Researcher: The target is a STAS/SEC14 domain-containing protein from Zooshikella, and the binder is a nanobody, numbered sequentially along its chain.

Target: MKNDPVLKRIKATFDPQLQYIQVEAVEIDSHLLRHARKKVLKACQQNNNYRLLVFLKEMGESVHQNAMDYYSFATSFFSEGFPQNTQIAIITTPTNYGAESVTRIAKDRRVNIKLFYEEQEAKKWLLGKT

Starting design: QVQLQESGGGLVQAGGSLRLSCAASGYTSSIDVMGWYRQAPGKEREFVAAIARDGFPYYADSVKGRFTISRDNAKNTVYLQMNSLKPEDTAVYYCAALVLGPYDRTYWGQGTQVTVSS

The predicted pose of the binder on its target:
């Protein structure tokens, strides 16, 4: 598709100094989460690095209408190409119930993912510092 | 495309049980998740339960322990066993199937009425 519906809503940039992929995501609709993740996966593959620092603003969608999309997204990380050593730090807000749901479901599927509300705590965890 | 056919709704007394079925036909190879939503009069449609191809279920808190979702992949059919029914479970129950593609799309059944009398 020449016009990417998530092109302006997600940016994934490799940080060569700290060795992670920084992801900035803004208001991605639940039906587009898999497509946004594909862009992130491509950046990981290009840099052979599966450590992700994700800045995720509040999504403006109702969670009760989106439950199956969140479930499908959260259960498909490995089957869609992420290796088992993938590590994901999500920085978001306490009211982002979609991110909370995805994180909980993905953890049940053994994804190494953790949700944070402050950047410094996320970086400490992602880089192996406490 | 995907067509969904629900069955098994009806009238039941509180404390009773019903089993809903939903058979998918058409382009079923791309169905990832099947599940159930419900809508009571004057309320928004709400999630009930979902099940992936691998059989791992997911439930809304309001039905955990009372409802069991299961799936027969050979028949492309999902089932919802509803036990210990309460009047609050009265709603139209909709089967849903999440079909993966360039854009993911949810297909809906026409709904089946479940009425729980006290």
């Amino acid at each position: 598709m020449k016009n990417d519906p998530v092109l302006k809503r997600i940016k994934a940039t490799f940080d060569p100094q700290l060795q992670y992929i920084q992801v900035e995501a803004v208001e991605i609709d639940s039906h587009l989460l898999r497509h946004a993740r594909k862009k992130v996966l491509k950046a990981c593959q290009q840099n052979n690095n599966y450590r992700l620092l994700v800045f995720l603003k509040e999504m403006g969608e109702s969670v009760h209408q989106n439950a199956m999309d969140y479930y499908s997204f959260a259960t498909s990380f490995f089957s869609e190409g992420f290796p088992q050593n993938t590590q994901i730090a999500i920085i978001t807000t306490p009211t982002n119930y979609g991110a909370e749901s995805v994180t909980r479901i993905a953890k049940d599927r053994r994804v190494n993912i953790k949700l944070f509300y402050e950047e410094q705590e996320a970086k400490k965890w992602l880089l192996g510092k406490t | 495309q995907v067509q969904l056919q629900e069955s098994g709704g009806g009238l039941v007394q509180a404390g009773g049980s019903l089993r809903l079925s939903c058979a998918a036909s058409g382009y079923t190879s791309s169905i990832d998740v099947m599940g159930w939503y419900r809508q009571a009069p004057g309320k928004e449609r709400e999630f009930v339960a979902a099940i992936a191809r691998d059989g791992f279920p997911y439930y809304a808190d309001s039905v955990k322990g009372r409802f069991t979702i299961s799936r027969d992949n050979a028949k492309n059919t999902v089932y919802l066993q509803m036990n210990s029914l309460k009047p609050e479970d009265t709603a139209v129950y909709y089967c849903a199937a999440l079909v993966l593609g360039p854009y993911d799309r949810t297909y809906w059944g026409q709904g089946t009425q479940v009425t729980v009398s006290s």

How does it sit?

Modeller: Against a mostly helical surface. The binder's V33, Y37, A96 and L98 gather around target M68, and CDR2 covers target Y71, reaching toward I105 and R109. CDR3 meets target L32, R34 and H35. The structures and all effects on binding are computer predictions, not measurements. Each trial is compared with the baseline, the best design so far.

Researcher: Is binding gained or reduced with Y58L and L100R?

Modeller: Gained, in the prediction, so both enter the baseline. In CDR2, leucine keeps the tyrosine's packing against target Y71 and I105 but gives up its hydrogen bond to target R104. In CDR3, arginine still lies against target R34, despite their like charges, and adds a salt bridge to target E80. Either swap could be responsible.

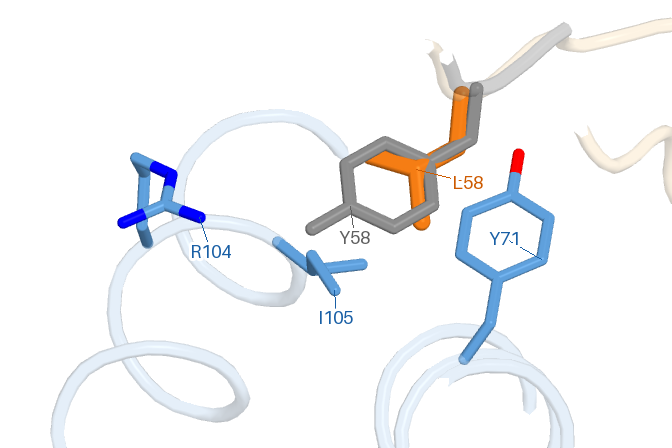
Y58L beside target Y71, R104 and I105, with the old side chain gray, the new one orange and target residues blue. In every panel, a dashed line is a polar contact in that particular model; a bond that most other predictions lack is treated as absent in the text.

Researcher: Is S29F expected to enhance or reduce affinity?

Modeller: Neither is expected, so the baseline stays. This CDR1 position makes no lasting contact with the target as serine or as phenylalanine.

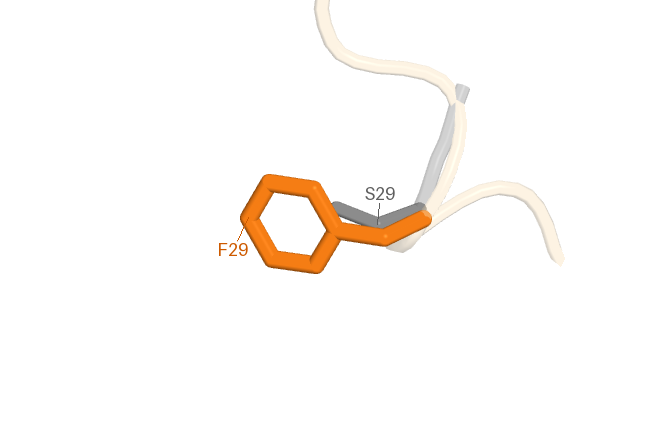
S29F, with no target residue near enough to draw.

Researcher: Are F56Y and Y103R favourable for binding?

Modeller: They are predicted to be neutral and aren't kept. In CDR2, tyrosine preserves the backbone hydrogen bond to target Y71 and the packing on target R109, and also leans on Y71. In CDR3, arginine holds on to target L32 but loses P5. Small gains and losses may cancel.

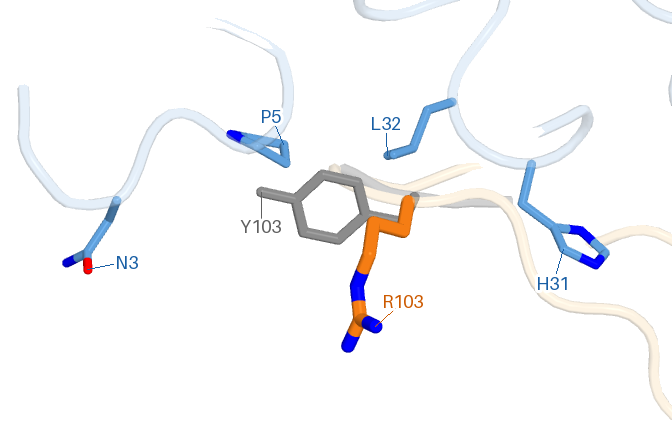
Y103R with target N3, P5, H31 and L32.

Researcher: Is M34F neutral as far as binding goes?

Modeller: Yes, neutral as modelled, and the baseline stands. Both side chains at this CDR1 position only graze target M68, so the ring adds little to the interface.

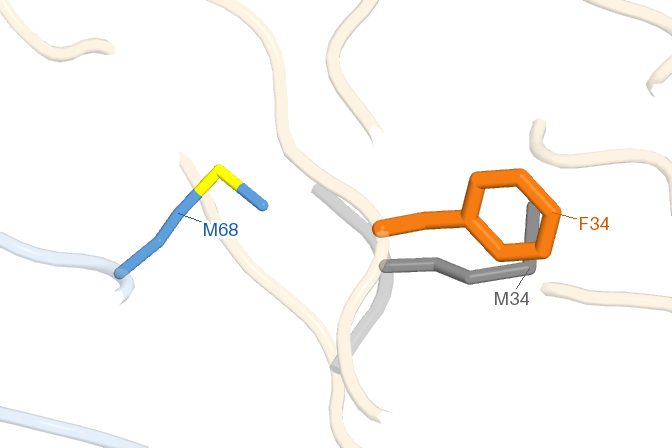
M34F near target M68.

Researcher: Does D54S gain or lose binding?

Modeller: Neither; predicted binding is about the same, and the aspartate stays. Serine gives up this CDR2 residue's salt bridge with target R109 and makes no steady contact of its own, suggesting that the bridge contributes little from here.

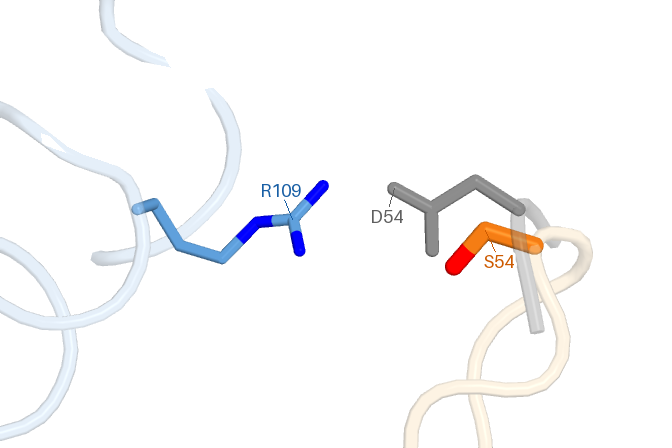
D54S near target R109.

Researcher: Should P57I with R100K raise or lower affinity?

Modeller: They are expected to lower it, so both are dropped. Proline in CDR2 brushes target Y71, while isoleucine has no lasting contact. Lysine still packs against target R34 but misses the salt bridge to E80. Binder F56 and L58 also lose contacts with target Y71, so the cost could come from either loop.

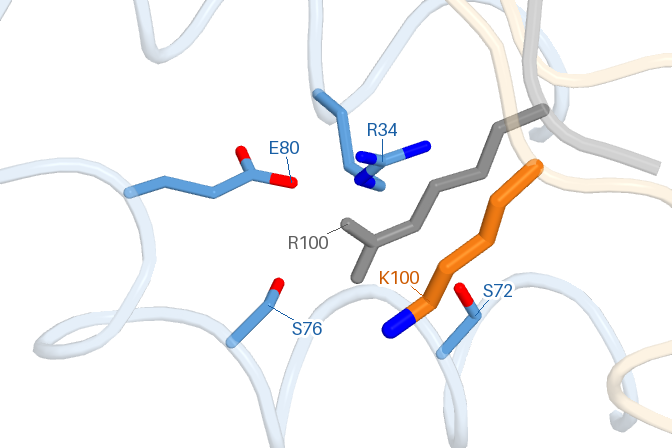
R100K with target R34, S72, S76 and E80.

Researcher: Is F56D a favourable swap?

Modeller: Yes, it is predicted to be favourable, and it joins the baseline. Phenylalanine's packing on target R109 gives way to a backbone hydrogen bond, and the one to target Y71 remains. Binder A50 and A52 gain contacts with Y71, and P57 with R109, although binder D54 loses its salt bridge. A small acidic residue probably suits the nearby arginine and lets CDR2 settle closer.

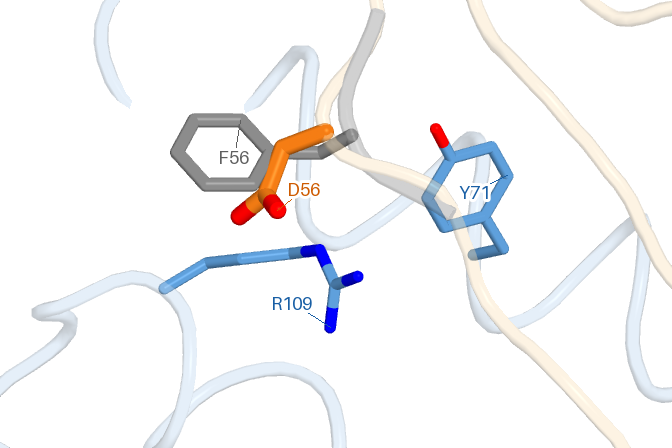
F56D with target Y71 and R109.

Researcher: Are V33I and P57Y neutral together?

Modeller: Yes, computed binding hardly moves, and neither is carried forward here. Isoleucine in CDR1 touches target M68, Y71 and S72, just as valine does. Y57 keeps proline's backbone hydrogen bond to target R109 and adds one to Y71. Binder D56 engages Y71 more but loses its backbone bond to R109, and A52 lets go of Y71, so contacts seem mostly redistributed.

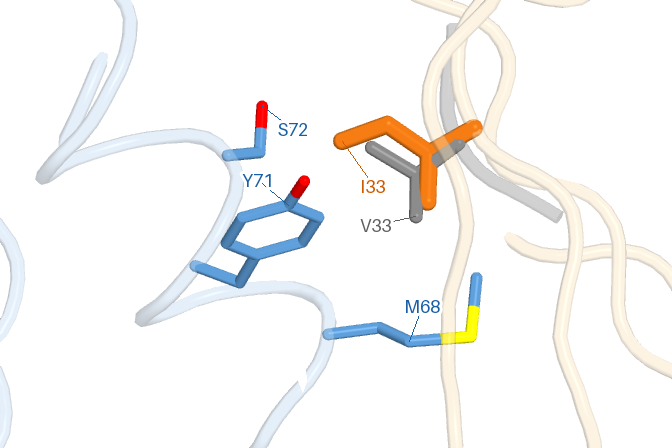
V33I with target M68, Y71 and S72.

Researcher: Is binding gained or reduced with G35T and P102A?

Modeller: Sharply reduced, in the prediction, and both are discarded. G35 in CDR1 lightly touches target M68, as P102 in CDR3 does target H35. The variant has no reliable docking arrangement, so its contacts can't be read. Threonine may crowd the space by M68, or losing proline may loosen CDR3.

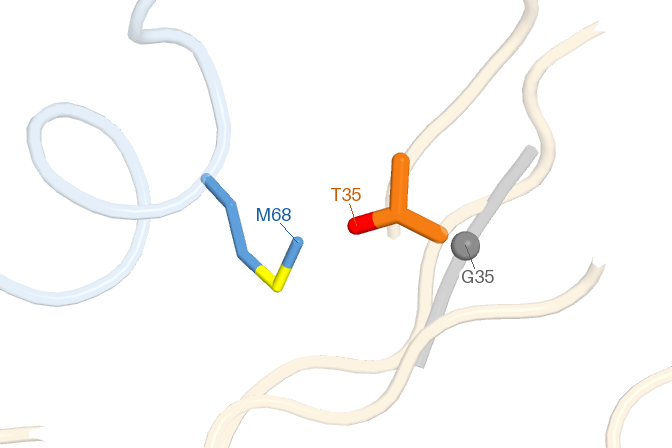
G35T near target M68.

Researcher: Are S29F and P57Y expected to enhance or reduce affinity?

Modeller: They are expected to enhance it, and both enter the baseline. F29 still has no steady target contact. Y57 again adds a backbone hydrogen bond to target Y71 while keeping the one to R109. Binder D56 gains a hydrogen bond to Y71, and R100 now bonds to target S72 as D32 and V33 release it. Each swap has appeared in a neutral trial, so the benefit may depend on the combination.

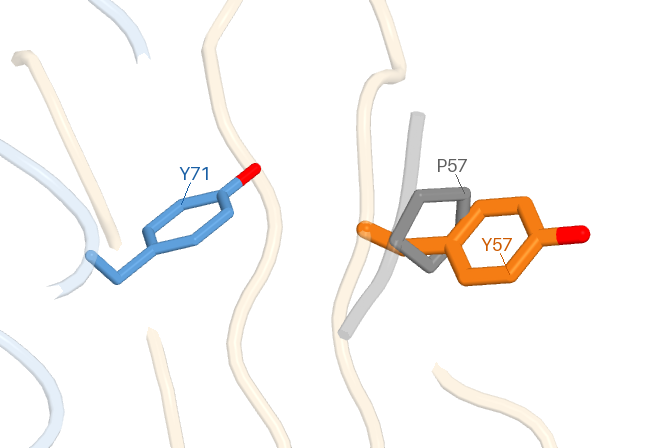
P57Y beside target Y71.

Researcher: Would V33W with D56T be favourable?

Modeller: No, they are predicted to be very unfavourable, so the baseline holds. Tryptophan touches target Y71 and S72 but loses valine's packing on M68. In the baseline, D56 hydrogen-bonds to target Y71 and forms a salt bridge with R109, whereas threonine merely skims R109. Binder F47 also leaves M68. Added bulk and lost charge are both plausible causes.

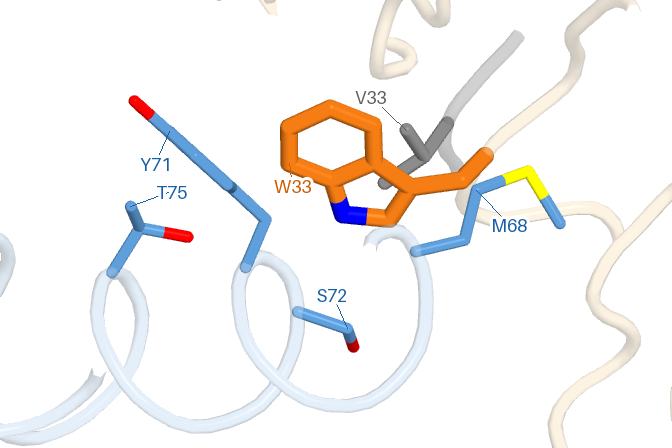
V33W with target M68, Y71, S72 and T75.

Researcher: Is S30G neutral for binding?

Modeller: No, it is modelled as detrimental and is left out. Neither residue at this CDR1 position has a steady target contact, and the changes elsewhere, including a restored salt bridge from binder R100 to target E80, don't explain the decline. Glycine might make the loop too flexible.

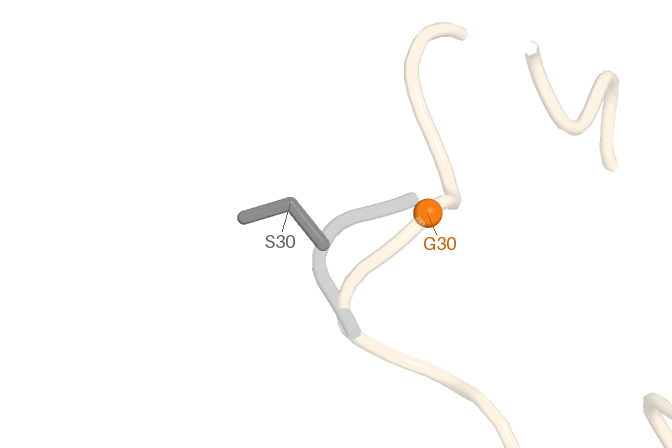
S30G, with no target residue within drawing range.

Researcher: Do L58F and R100T gain or lose binding?

Modeller: They lose a great deal of predicted binding, and neither is kept. Phenylalanine packs on target Y71 and I105 as leucine does. Threonine still touches target R34 but lacks arginine's hydrogen bonds to S72, and binder F47 slips off target M68. The shorter reach at 100 is a plausible cause, though the larger ring at 58 could contribute.

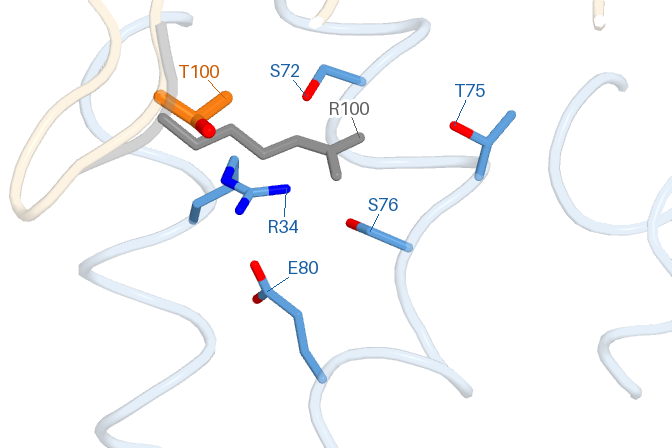
R100T with target R34, S72, T75, S76 and E80.

Researcher: Is Y57F likely to raise or lower affinity?

Modeller: It is expected to lower it greatly, so tyrosine stays. The backbone hydrogen bond to target Y71 survives, but the one to R109 goes. Further away, binder F47 loses target M68 and binder D104 loses target H31. Only a hydroxyl has been removed, so it may help hold the binding arrangement, though these contacts don't show how.

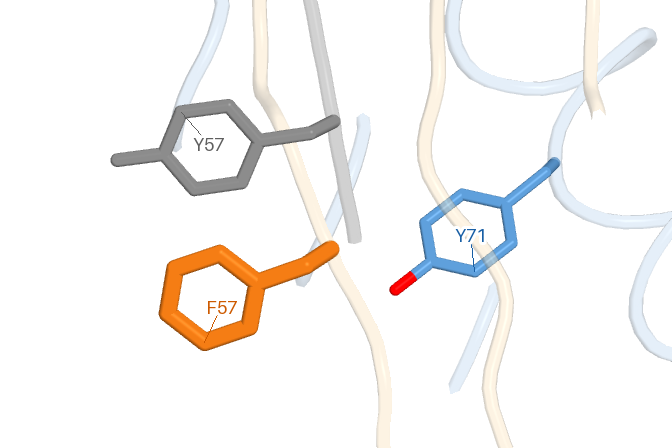
Y57F beside target Y71.

Researcher: Is G35T with R100N favourable?

Modeller: No, the prediction is strongly unfavourable, and the baseline is unchanged. No trustworthy pose emerges. Threonine again adds bulk where glycine grazes target M68, and asparagine may be too short to replace arginine's bonds to target S72. Both trials containing G35T fare badly, but neither tests it alone.

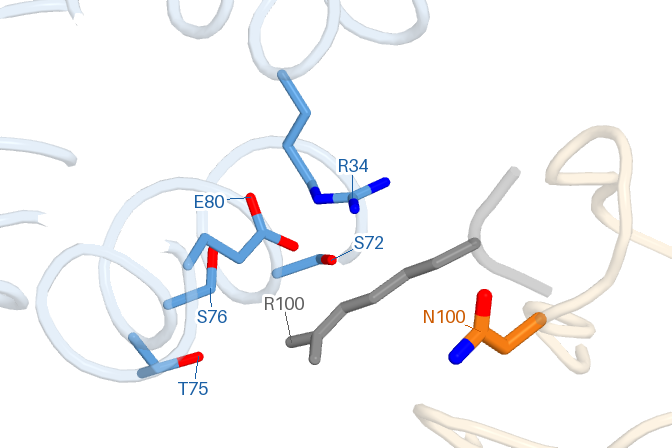
R100N laid onto the baseline's pose, with target R34, S72, T75, S76 and E80.

Researcher: Are A52Y and P102T a neutral pair?

Modeller: No, they are predicted to be highly detrimental and are dropped. A52 in CDR2 only brushes target Y71, and P102 target H35. The variant's placement is too uncertain to give contacts. Tyrosine may not fit beside Y71, or CDR3 may need its proline, which is also missing in another poor variant.

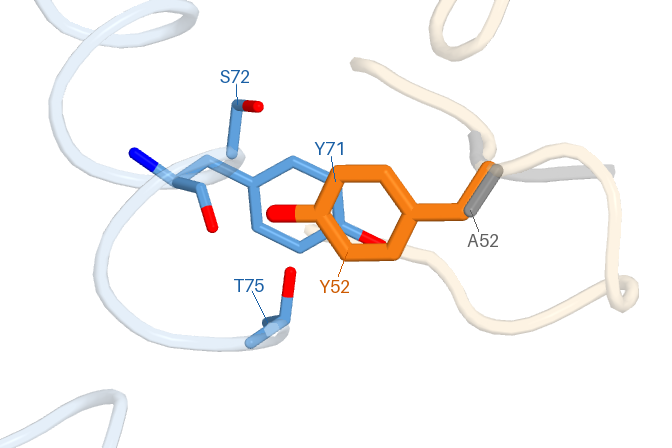
A52Y laid onto the baseline's pose, with target Y71, S72 and T75.

Researcher: Which design comes out best overall?

Modeller: The one carrying S29F, F56D, P57Y, Y58L and L100R. It is predicted to bind far better than the start, with a confidently modelled interface.

Final design: QVQLQESGGGLVQAGGSLRLSCAASGYTFSIDVMGWYRQAPGKEREFVAAIARDGDYLYADSVKGRFTISRDNAKNTVYLQMNSLKPEDTAVYYCAALVRGPYDRTYWGQGTQVTVSS

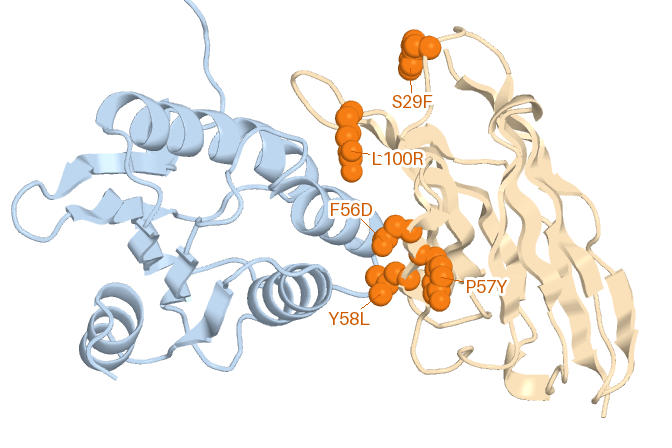
The whole final complex, with the target pale blue, the binder pale orange and side chains that differ from the start as orange spheres.

Researcher: What does this target want from a binder?

Modeller: The predictions favour hydrophobic cover for target M68, supplied by binder V33, Y37, F47, A96 and L98. Around target Y71, I105 and R109, they favour a CDR2 with a small acid at 56, tyrosine at 57 and leucine at 58. In CDR3 they favour arginine at 100, long enough to reach target S72 or E80, while binder D104 pairs with target R34.

They argue against phenylalanine at binder 57 and glycine at 30, even though 30 makes no steady contact. With less certainty, since those swaps come in pairs, they favour keeping G35 and A52 small, retaining P102, and avoiding tryptophan at 33, threonine at 56 and shorter side chains at 100.